# Comparing minibinder variants against a DUF2283 protein

The target is a DUF2283 domain-containing protein from Sphaerobacteraceae.

Target sequence: MRLRYDPTTNSLRLSLDREPGETSRTVDLPGYVDVGEGGRLVGVEIVPPPGLDLTAALQPWTDDPVAAEYVDVDPDSAYITLSVPEEGIDREQVRAAQATLRAELDDTRRLVALAIPRRGTGYEISYPSGNQ

Starting binder sequence: LSGKEEASRRLLAYQRQFREAMEKLRAAKDPRDVELYGRQAEGVISEMRAVGVNANYYERMLKRMLARKAQ

Structure prediction before any mutation:
């Protein structure tokens, strides 16, 4: 998985290392960001609106041999883990904050990319130097 | 193993344990089984937090499932 800062929208664009298709449309989805100490982006939860099949939309992600380990899909939500605790880091306080996620979908409604706002109500994600 | 590789392995092991508990909880119809598997899932969440693994999503998922079982 690849995470890139987009200064135009002040957002972090999450995609597969090899994107599955071309963006056909963009939709806003409700969700949560989990933010650790120092603004570390730990993960993101997608809560779908009625009518979006998350299992189908995330199929390229759950079929990717690398990304699949970090993607959990349930009928009512999906979670993408973006940071794991490193050895020697204990008891990090992680806070959940609501966020509007911008999903890029292809013409078969598969997720191409997810834009995560760097700032929102009750959170700010630290933008480290360089791409991680 | 590197720190990142060990952290990833630990995460995958907890995810597997949590999914197993949730599959049993989702299938459970007897209130005693709902309580048993709900406590099993809570136990995995507690273990995650004790070693610094973020469990906030899994806790949200468990709370939603228990709410459905209470209906």
């Amino acid at each position: 998985m690849r995470l890139r800062y987009d200064p135009t929208t002040n957002s972090l664009r999450l995609s597969l290392d090899r994107e599955p298709g071309e963006t056909s449309r963009t939709v806003d989805l409700p969700g949560y960001v989990d933010v650790g100490e120092g603004g570390r982006l730990v993960g993101v939860e997608i809560v779908p609106p009625p009518g979006l099949d998350l299992t189908a939309a995330l199929q390229p992600w759950t079929d990717d041999p690398v990304a699949a380990e970090y993607v959990d899909v349930d009928p009512d939500s999906a979670y993408i883990t973006l940071s794991v605790p490193e050895e020697g880091i204990d008891r990090e306080q992680v806070r959940a904050a609501q966020a509007t996620l911008r999903a890029e979908l292809d013409d078969t409604r598969r997720l191409v990319a997810l834009a995560i706002p760097r700032r929102g109500t009750g959170y700010e994600i630290s933008y480290p130097s360089g791409n991680q | 193993l590197s720190g990142k590789e060990e952290a990833s392995r630990r995460l995958l092991a907890y995810q597997r344990q949590f999914r197993e508990a949730m599959e049993k909880l989702r299938a459970a119809k007897d209130p005693r089984d709902v309580e048993l598997y709900g406590r099993q899932a809570e136990g995995v969440i507690s273990e995650m937090r004790a070693v610094g693994v973020n469990a906030n999503y899994y806790e949200r998922m468990l709370k939603r499932m228990l709410a459905r079982k209470a209906q």

Every structure and outcome here is a computed prediction, not a laboratory measurement.

## V51N/N54S/Y57L/R64H

Should the binder variant V51N/N54S/Y57L/R64H be considered a downgrade from the starting design?

Prediction: Yes, a downgrade. The starting binder's loop residue Asn54 hydrogen-bonds to target Asp34 and Tyr79. On binder helix 3, Tyr57 lies against target Glu45, Asp72 and Tyr79, and Arg64 forms a salt bridge with Glu45. Binder Val51, on helix 2, only grazes target Asp90.

The variant cannot be placed reliably. Shorter side chains may lose their partners, but no single swap can be blamed. The starting design remains the parent, the best design so far.

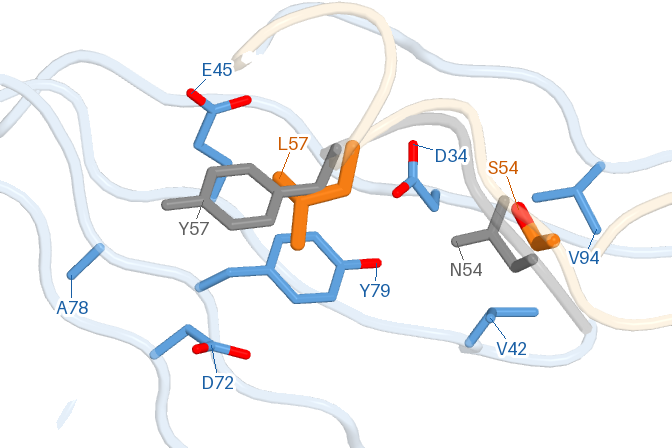
Y57L and N54S laid onto the parent's pose near target Asp34, Glu45 and Tyr79, with old side chains gray, new ones orange and target residues blue. Here and below, any dashes link polar atoms that lie close in one sampled model; only those that persist from model to model count as bonds in the text.

## Y57N/R60K

Is Y57N/R60K expected to improve, impair or maintain binding?

Prediction: It likely impairs binding. On the parent's helix 3, Arg60 rests on target Tyr32 and pairs with Asp34 and Glu45, while binder Tyr57 combines packing with a hydrogen bond to target Ser77. No dependable pose emerges for the variant. Asparagine lacks the ring, and lysine keeps the charge without arginine's broad, forked tip, so either loss could matter. The parent stays.

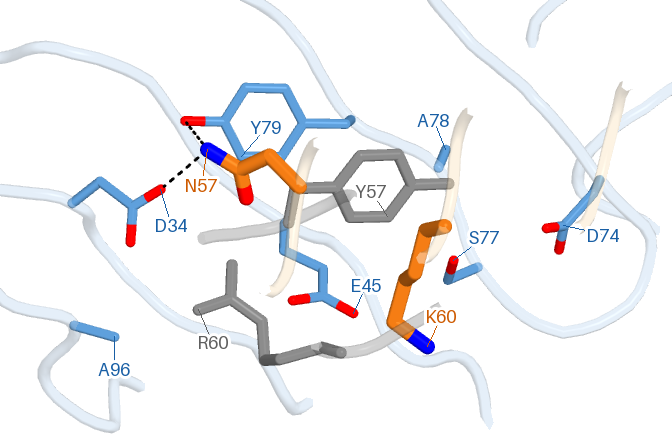
Y57N/R60K beside target Asp34, Glu45, Ser77 and Tyr79.

## S8V

Does S8V help or hurt?

Prediction: It helps. Ser8, on binder helix 1, hydrogen-bonds to target Tyr70. Valine gives up that bond and nestles against target Glu69, Tyr70 and Val84. The site seems to reward nonpolar packing more than a hydroxyl, which water could also satisfy. S8V is carried forward.

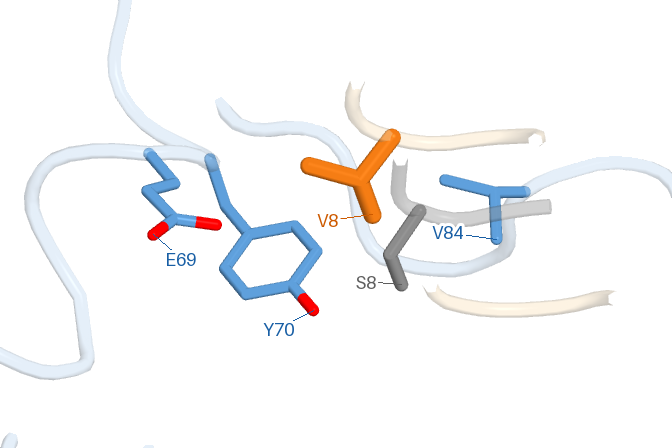
S8V with target Glu69, Tyr70 and Val84.

## R19K

Is R19K a downgrade from the parent?

Prediction: No, a large upgrade. Arg19, on binder helix 1, forms a salt bridge with target Asp72, whereas lysine engages both Asp72 and Asp74. Binder Tyr57 also gains a hydrogen bond to target Asp74 and packing against Ser77, while binder Arg26 and Arg64 lose their respective links to those residues.

The charge is unchanged, so the benefit probably comes from shape: lysine's compact tip may fit these aspartates better and let its neighbors resettle. R19K joins the parent.

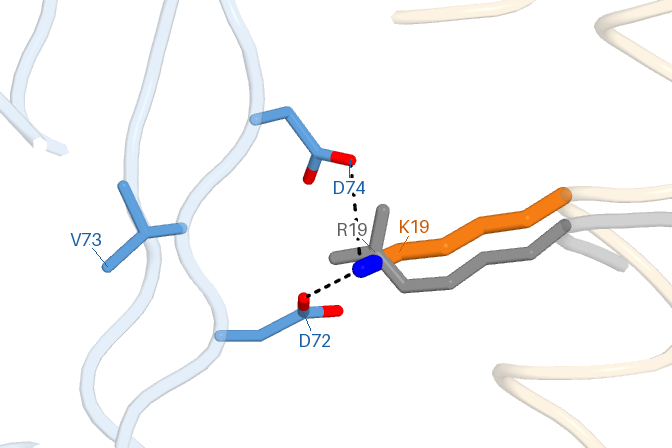
R19K with target Asp72, Val73 and Asp74.

## L12R/K19Y

Would L12R/K19Y improve, impair or maintain binding?

Prediction: It likely impairs binding severely. On the parent's helix 1, Leu12 leans on target Glu69 and Lys19 pairs with target Asp72 and Asp74. The variant's placement is too uncertain to show new contacts. A bulky, neutral tyrosine cannot keep those salt bridges, which is a plausible cause, though losing the leucine may contribute. Neither swap is kept.

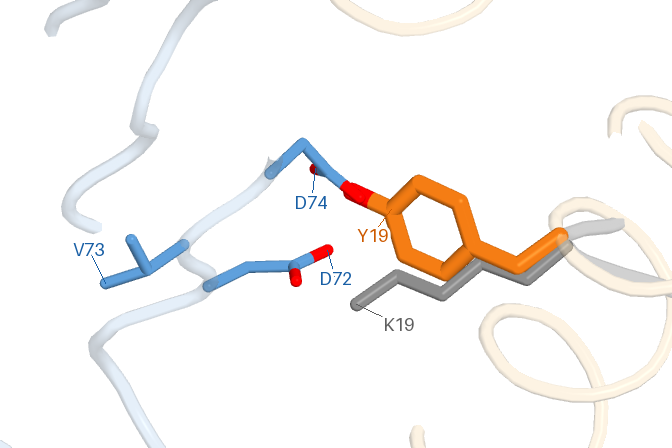
K19Y laid onto the parent's pose beside target Asp72, Val73 and Asp74.

## Y58F

Does Y58F help or hurt?

Prediction: It hurts. Tyr58, on binder helix 3, hydrogen-bonds to target Asp72. Phenylalanine lacks the hydroxyl and only brushes that residue. Binder Tyr57 shifts its packing from target Ser77 to Asp72, and binder Arg64 regains its bond to Ser77. A wholly nonpolar ring may be a poor neighbor for the carboxylate. The parent keeps Tyr58.

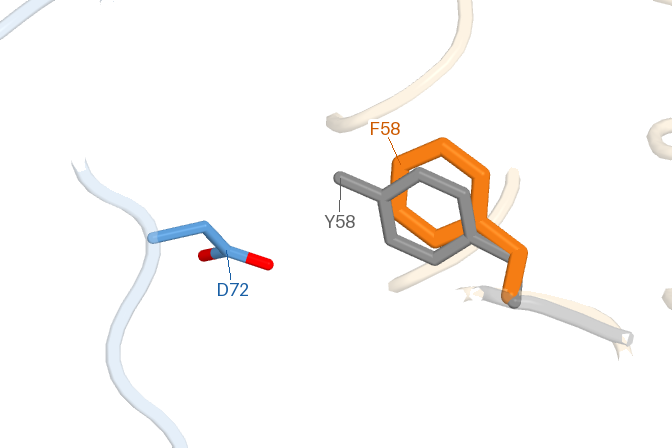
Y58F next to target Asp72.

## E6R/Y58Q

Should E6R/Y58Q count as a downgrade from the parent?

Prediction: No, a large upgrade. Glu6, on binder helix 1, has no lasting target contact, but Arg6 forms a salt bridge with Glu87 in a target loop. Binder Arg10 now engages Glu87 too, and binder Leu11 settles against target Thr81.

Binder Gln58 makes only glancing contact with target Asp72, as phenylalanine does, so the tyrosine's hydrogen bond is dispensable here. The charge reversal may suit the acidic loop, and polar glutamine may tolerate its surroundings better than phenylalanine, but neither swap is tested alone. Both are carried forward.

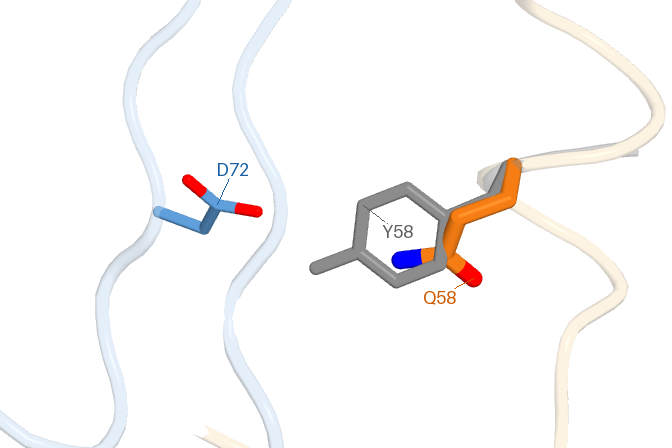
Y58Q next to target Asp72.

## A7M

Is A7M likely to improve, impair or maintain binding?

Prediction: It likely maintains binding. Ala7, on binder helix 1, touches target Glu86. Methionine stretches along target Pro85, Glu86 and Glu87, while binder Arg10 stops packing against Glu87. The gain and loss may offset each other, and the parent is unchanged.

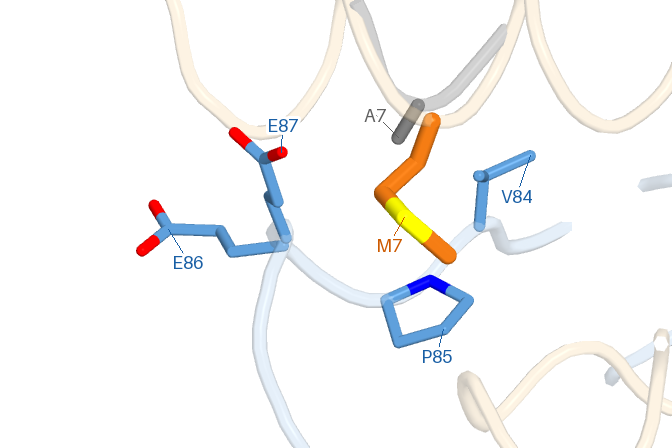
A7M along target Val84, Pro85, Glu86 and Glu87.

## Y57F/R60P

Does Y57F/R60P help or hurt?

Prediction: It hurts greatly. The parent's Tyr57 hydrogen-bonds to target Asp74 and Ser77, and its Arg60 bridges target Asp34 and Glu45. The variant finds no convincing position on the target. Phenylalanine removes the hydroxyl, while proline removes the charge and may kink binder helix 3. These effects cannot be separated here, and both swaps are dropped.

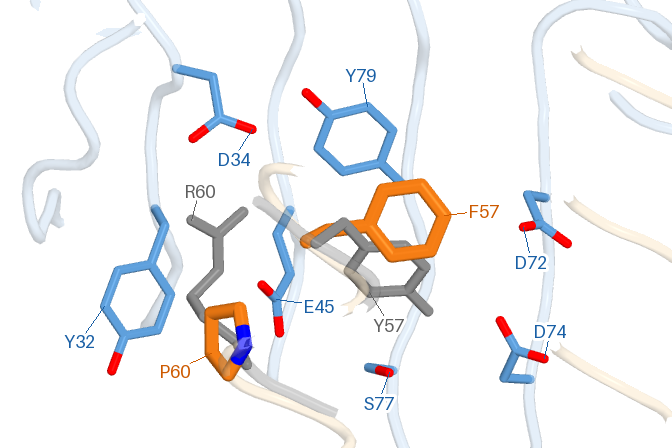
Y57F/R60P laid onto the parent's pose near target Asp34, Glu45, Asp74 and Ser77.

## K19R

Is K19R a step down from the parent?

Prediction: Yes, a large step down. Lys19, on binder helix 1, pairs with target Asp72 and Asp74 and hydrogen-bonds to the backbone of Val73. Arginine keeps only the Asp72 bridge. Binder Arg26 picks up target Asp74, while binder Tyr57 loses its bond to Asp74 and its packing against target Ser77. This mirrors R19K and again suggests that the site reads shape as well as charge. Lysine stays.

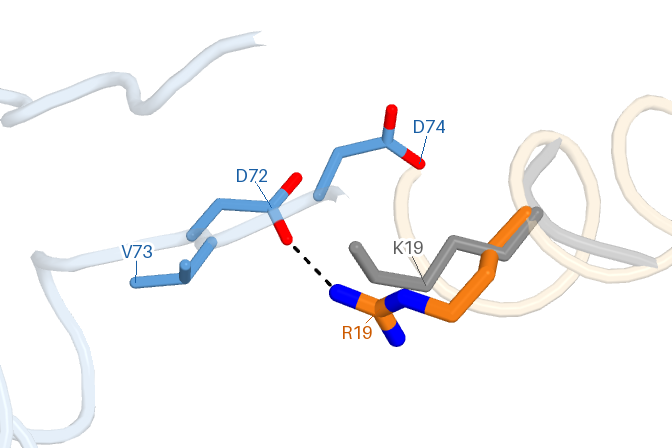
K19R with target Asp72, Val73 and Asp74.

## A7M/A21I/R49W/V53L

Would A7M/A21I/R49W/V53L improve, impair or maintain binding?

Prediction: It likely improves binding. Arg49, on binder helix 2, has no stable partner on the target, whereas tryptophan spreads across target Asp90, Arg91 and Val94. In the binder's loop, Leu53 just reaches target Val84 and Ile89, where Val53 makes no regular contact. On binder helix 1, Met7 touches target Glu86 as alanine does, and position 21 stays unengaged.

Binder Gly52 gains a backbone-to-backbone hydrogen bond with target Ile89, and binder Asn56 bonds to target Asp34, although binder Arg6 and Arg10 release target Glu87. Tryptophan's broad ring is a plausible contributor, but its effect is not isolated. All four swaps enter the parent.

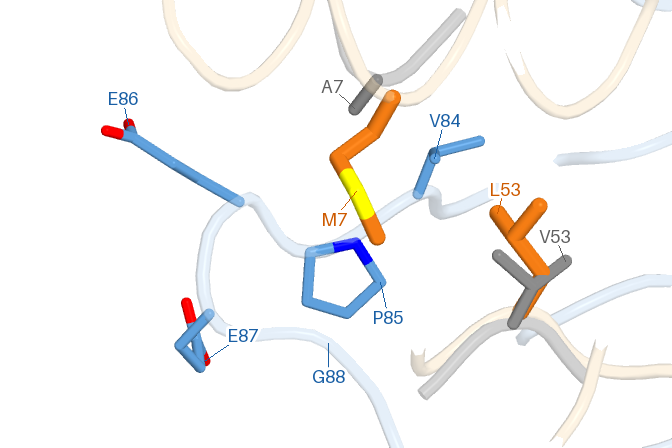
A7M and V53L beside the target loop from Val84 to Gly88.

## R26A

Does R26A help or hurt?

Prediction: Neither. In this parent, Arg26 on helix 1 rests against target Pro75 and forms a salt bridge with Asp76. Alanine loses both contacts at little apparent cost, perhaps because holding a flexible, well-hydrated arginine in place costs about as much as the pairing returns. The parent is retained.

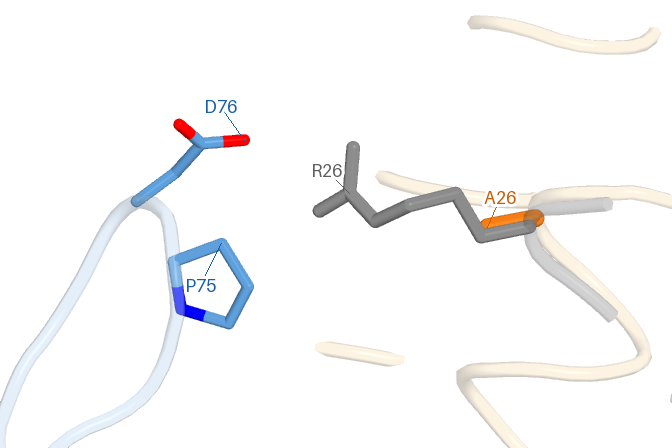
R26A near target Pro75 and Asp76.

## N56Y

Should N56Y be considered a downgrade from the parent?

Prediction: No, essentially a lateral move. Asn56, on binder helix 3, touches and hydrogen-bonds to target Asp34. Tyrosine loses that bond but lies against target Asp34, Arg91, Val94 and Ala96, bonding to the backbones of Arg91 and Val94. The contacts do not explain why this wider footprint brings no gain. Asn56 stays.

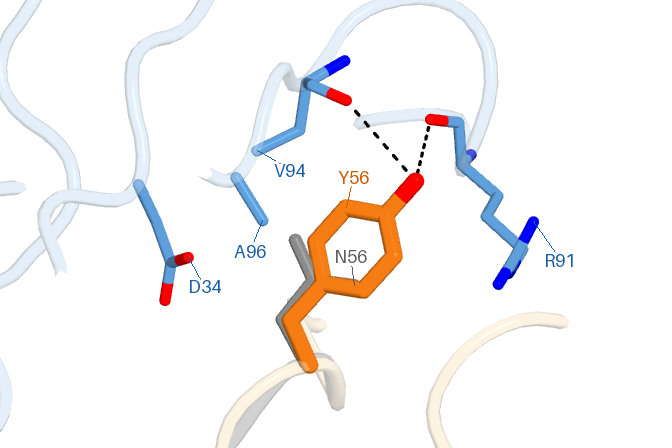
N56Y among target Asp34, Arg91, Val94 and Ala96.

## V44I/M65Q

Is V44I/M65Q expected to improve, impair or maintain binding?

Prediction: It likely maintains binding. Binder positions 44, on helix 2, and 65, on helix 3, make no persistent target contact before or after the swaps. The salt bridge between binder Arg26 and target Asp76 disappears, again suggesting that it matters little. Neither swap is adopted.

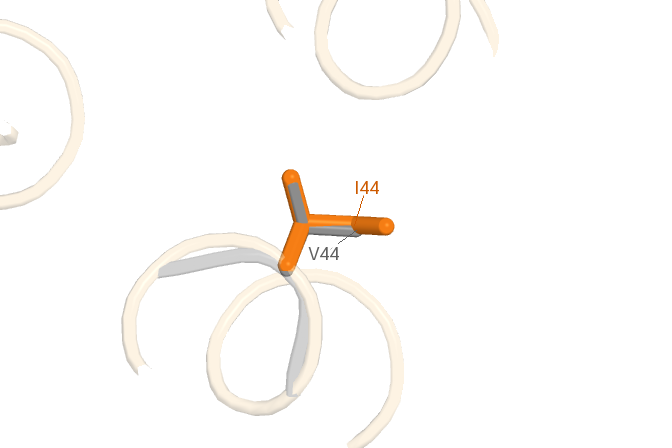
V44I, with no target residue close enough to be drawn.

## R60E

Does R60E help or hurt?

Prediction: It hurts greatly. Arg60, on binder helix 3, lies against target Tyr32 and forms salt bridges with Asp34 and Glu45. With glutamate there, no trustworthy pose emerges. The swap would put a negative charge beside both carboxylates, probably turning attraction into repulsion. The parent keeps Arg60.

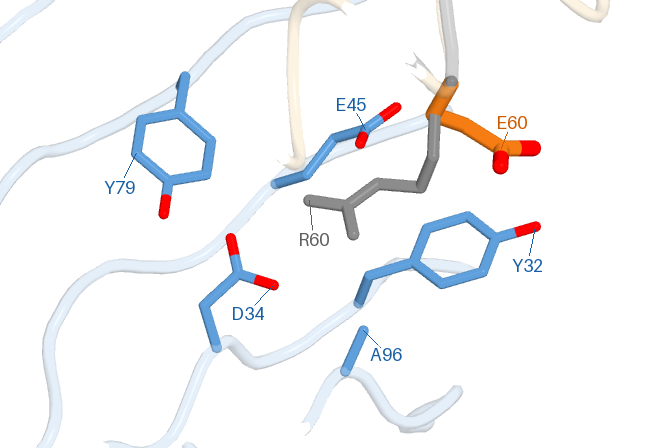
R60E laid onto the parent's pose near target Tyr32, Asp34 and Glu45.

## M61R

Does M61R amount to a downgrade from the parent?

Prediction: No, it comes out about level. Met61, on binder helix 3, sits against target Asp74. Arginine keeps that contact and adds a salt bridge, but packing is lost between binder Arg26 and target Pro75, and between binder Arg60 and target Glu45. With binder Lys19 already paired to Asp74, another positive charge may add little. The parent stands.

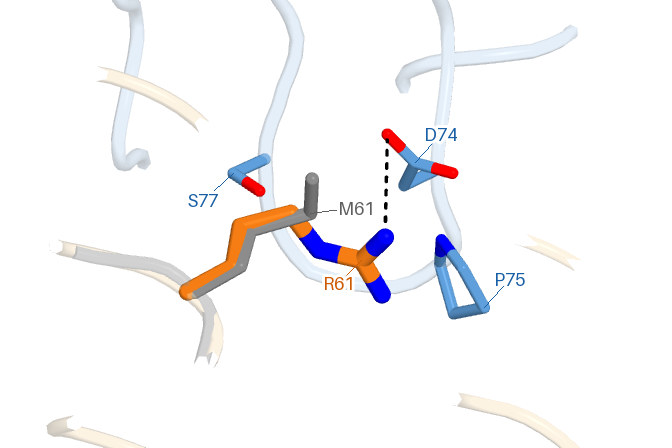
M61R near target Asp74, Pro75 and Ser77.

## The resulting design

The best design overall carries E6R/A7M/S8V/R19K/A21I/R49W/V53L/Y58Q. It is predicted to be far better than the start, and its interface is modelled with confidence.

Final binder sequence: LSGKERMVRRLLAYQRQFKEIMEKLRAAKDPRDVELYGRQAEGVISEMWAVGLNANYQERMLKRMLARKAQ

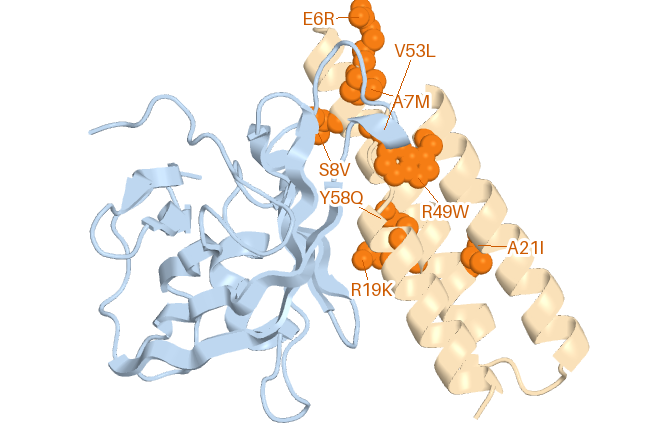
The whole final complex, with the target pale blue, the binder pale orange and side chains that differ from the start as orange spheres.

## What does this target want from a binder?

The predictions favor well-placed positive charges facing the target's acidic strands. The clearest preference is lysine over arginine at binder position 19, reaching target Asp72 and Asp74. They also favor keeping binder Arg60 against target Asp34 and Glu45, and binder Tyr57 for packing and hydrogen bonds around target Ser77, although Tyr57 is only ever changed alongside other residues. The same caution applies to binder Asn54 and Arg64.

Elsewhere, they favor a small nonpolar side chain, valine, at binder position 8 against target Tyr70 and Val84. Binder Trp49 adds broad aromatic packing near target Arg91 and Val94, but like binder Arg6 and Gln58, it is supported only as part of a combination. Binder positions 7, 26, 44, 56, 61 and 65 tolerate the swaps tried, and extra contacts there do not by themselves improve predicted binding.

On the binder, the predictions argue against a negative charge at 60, arginine at 19 and phenylalanine at 58. They also disfavor the combinations that put tyrosine at 19, proline in helix 3, or shorter side chains at 54, 57 and 64.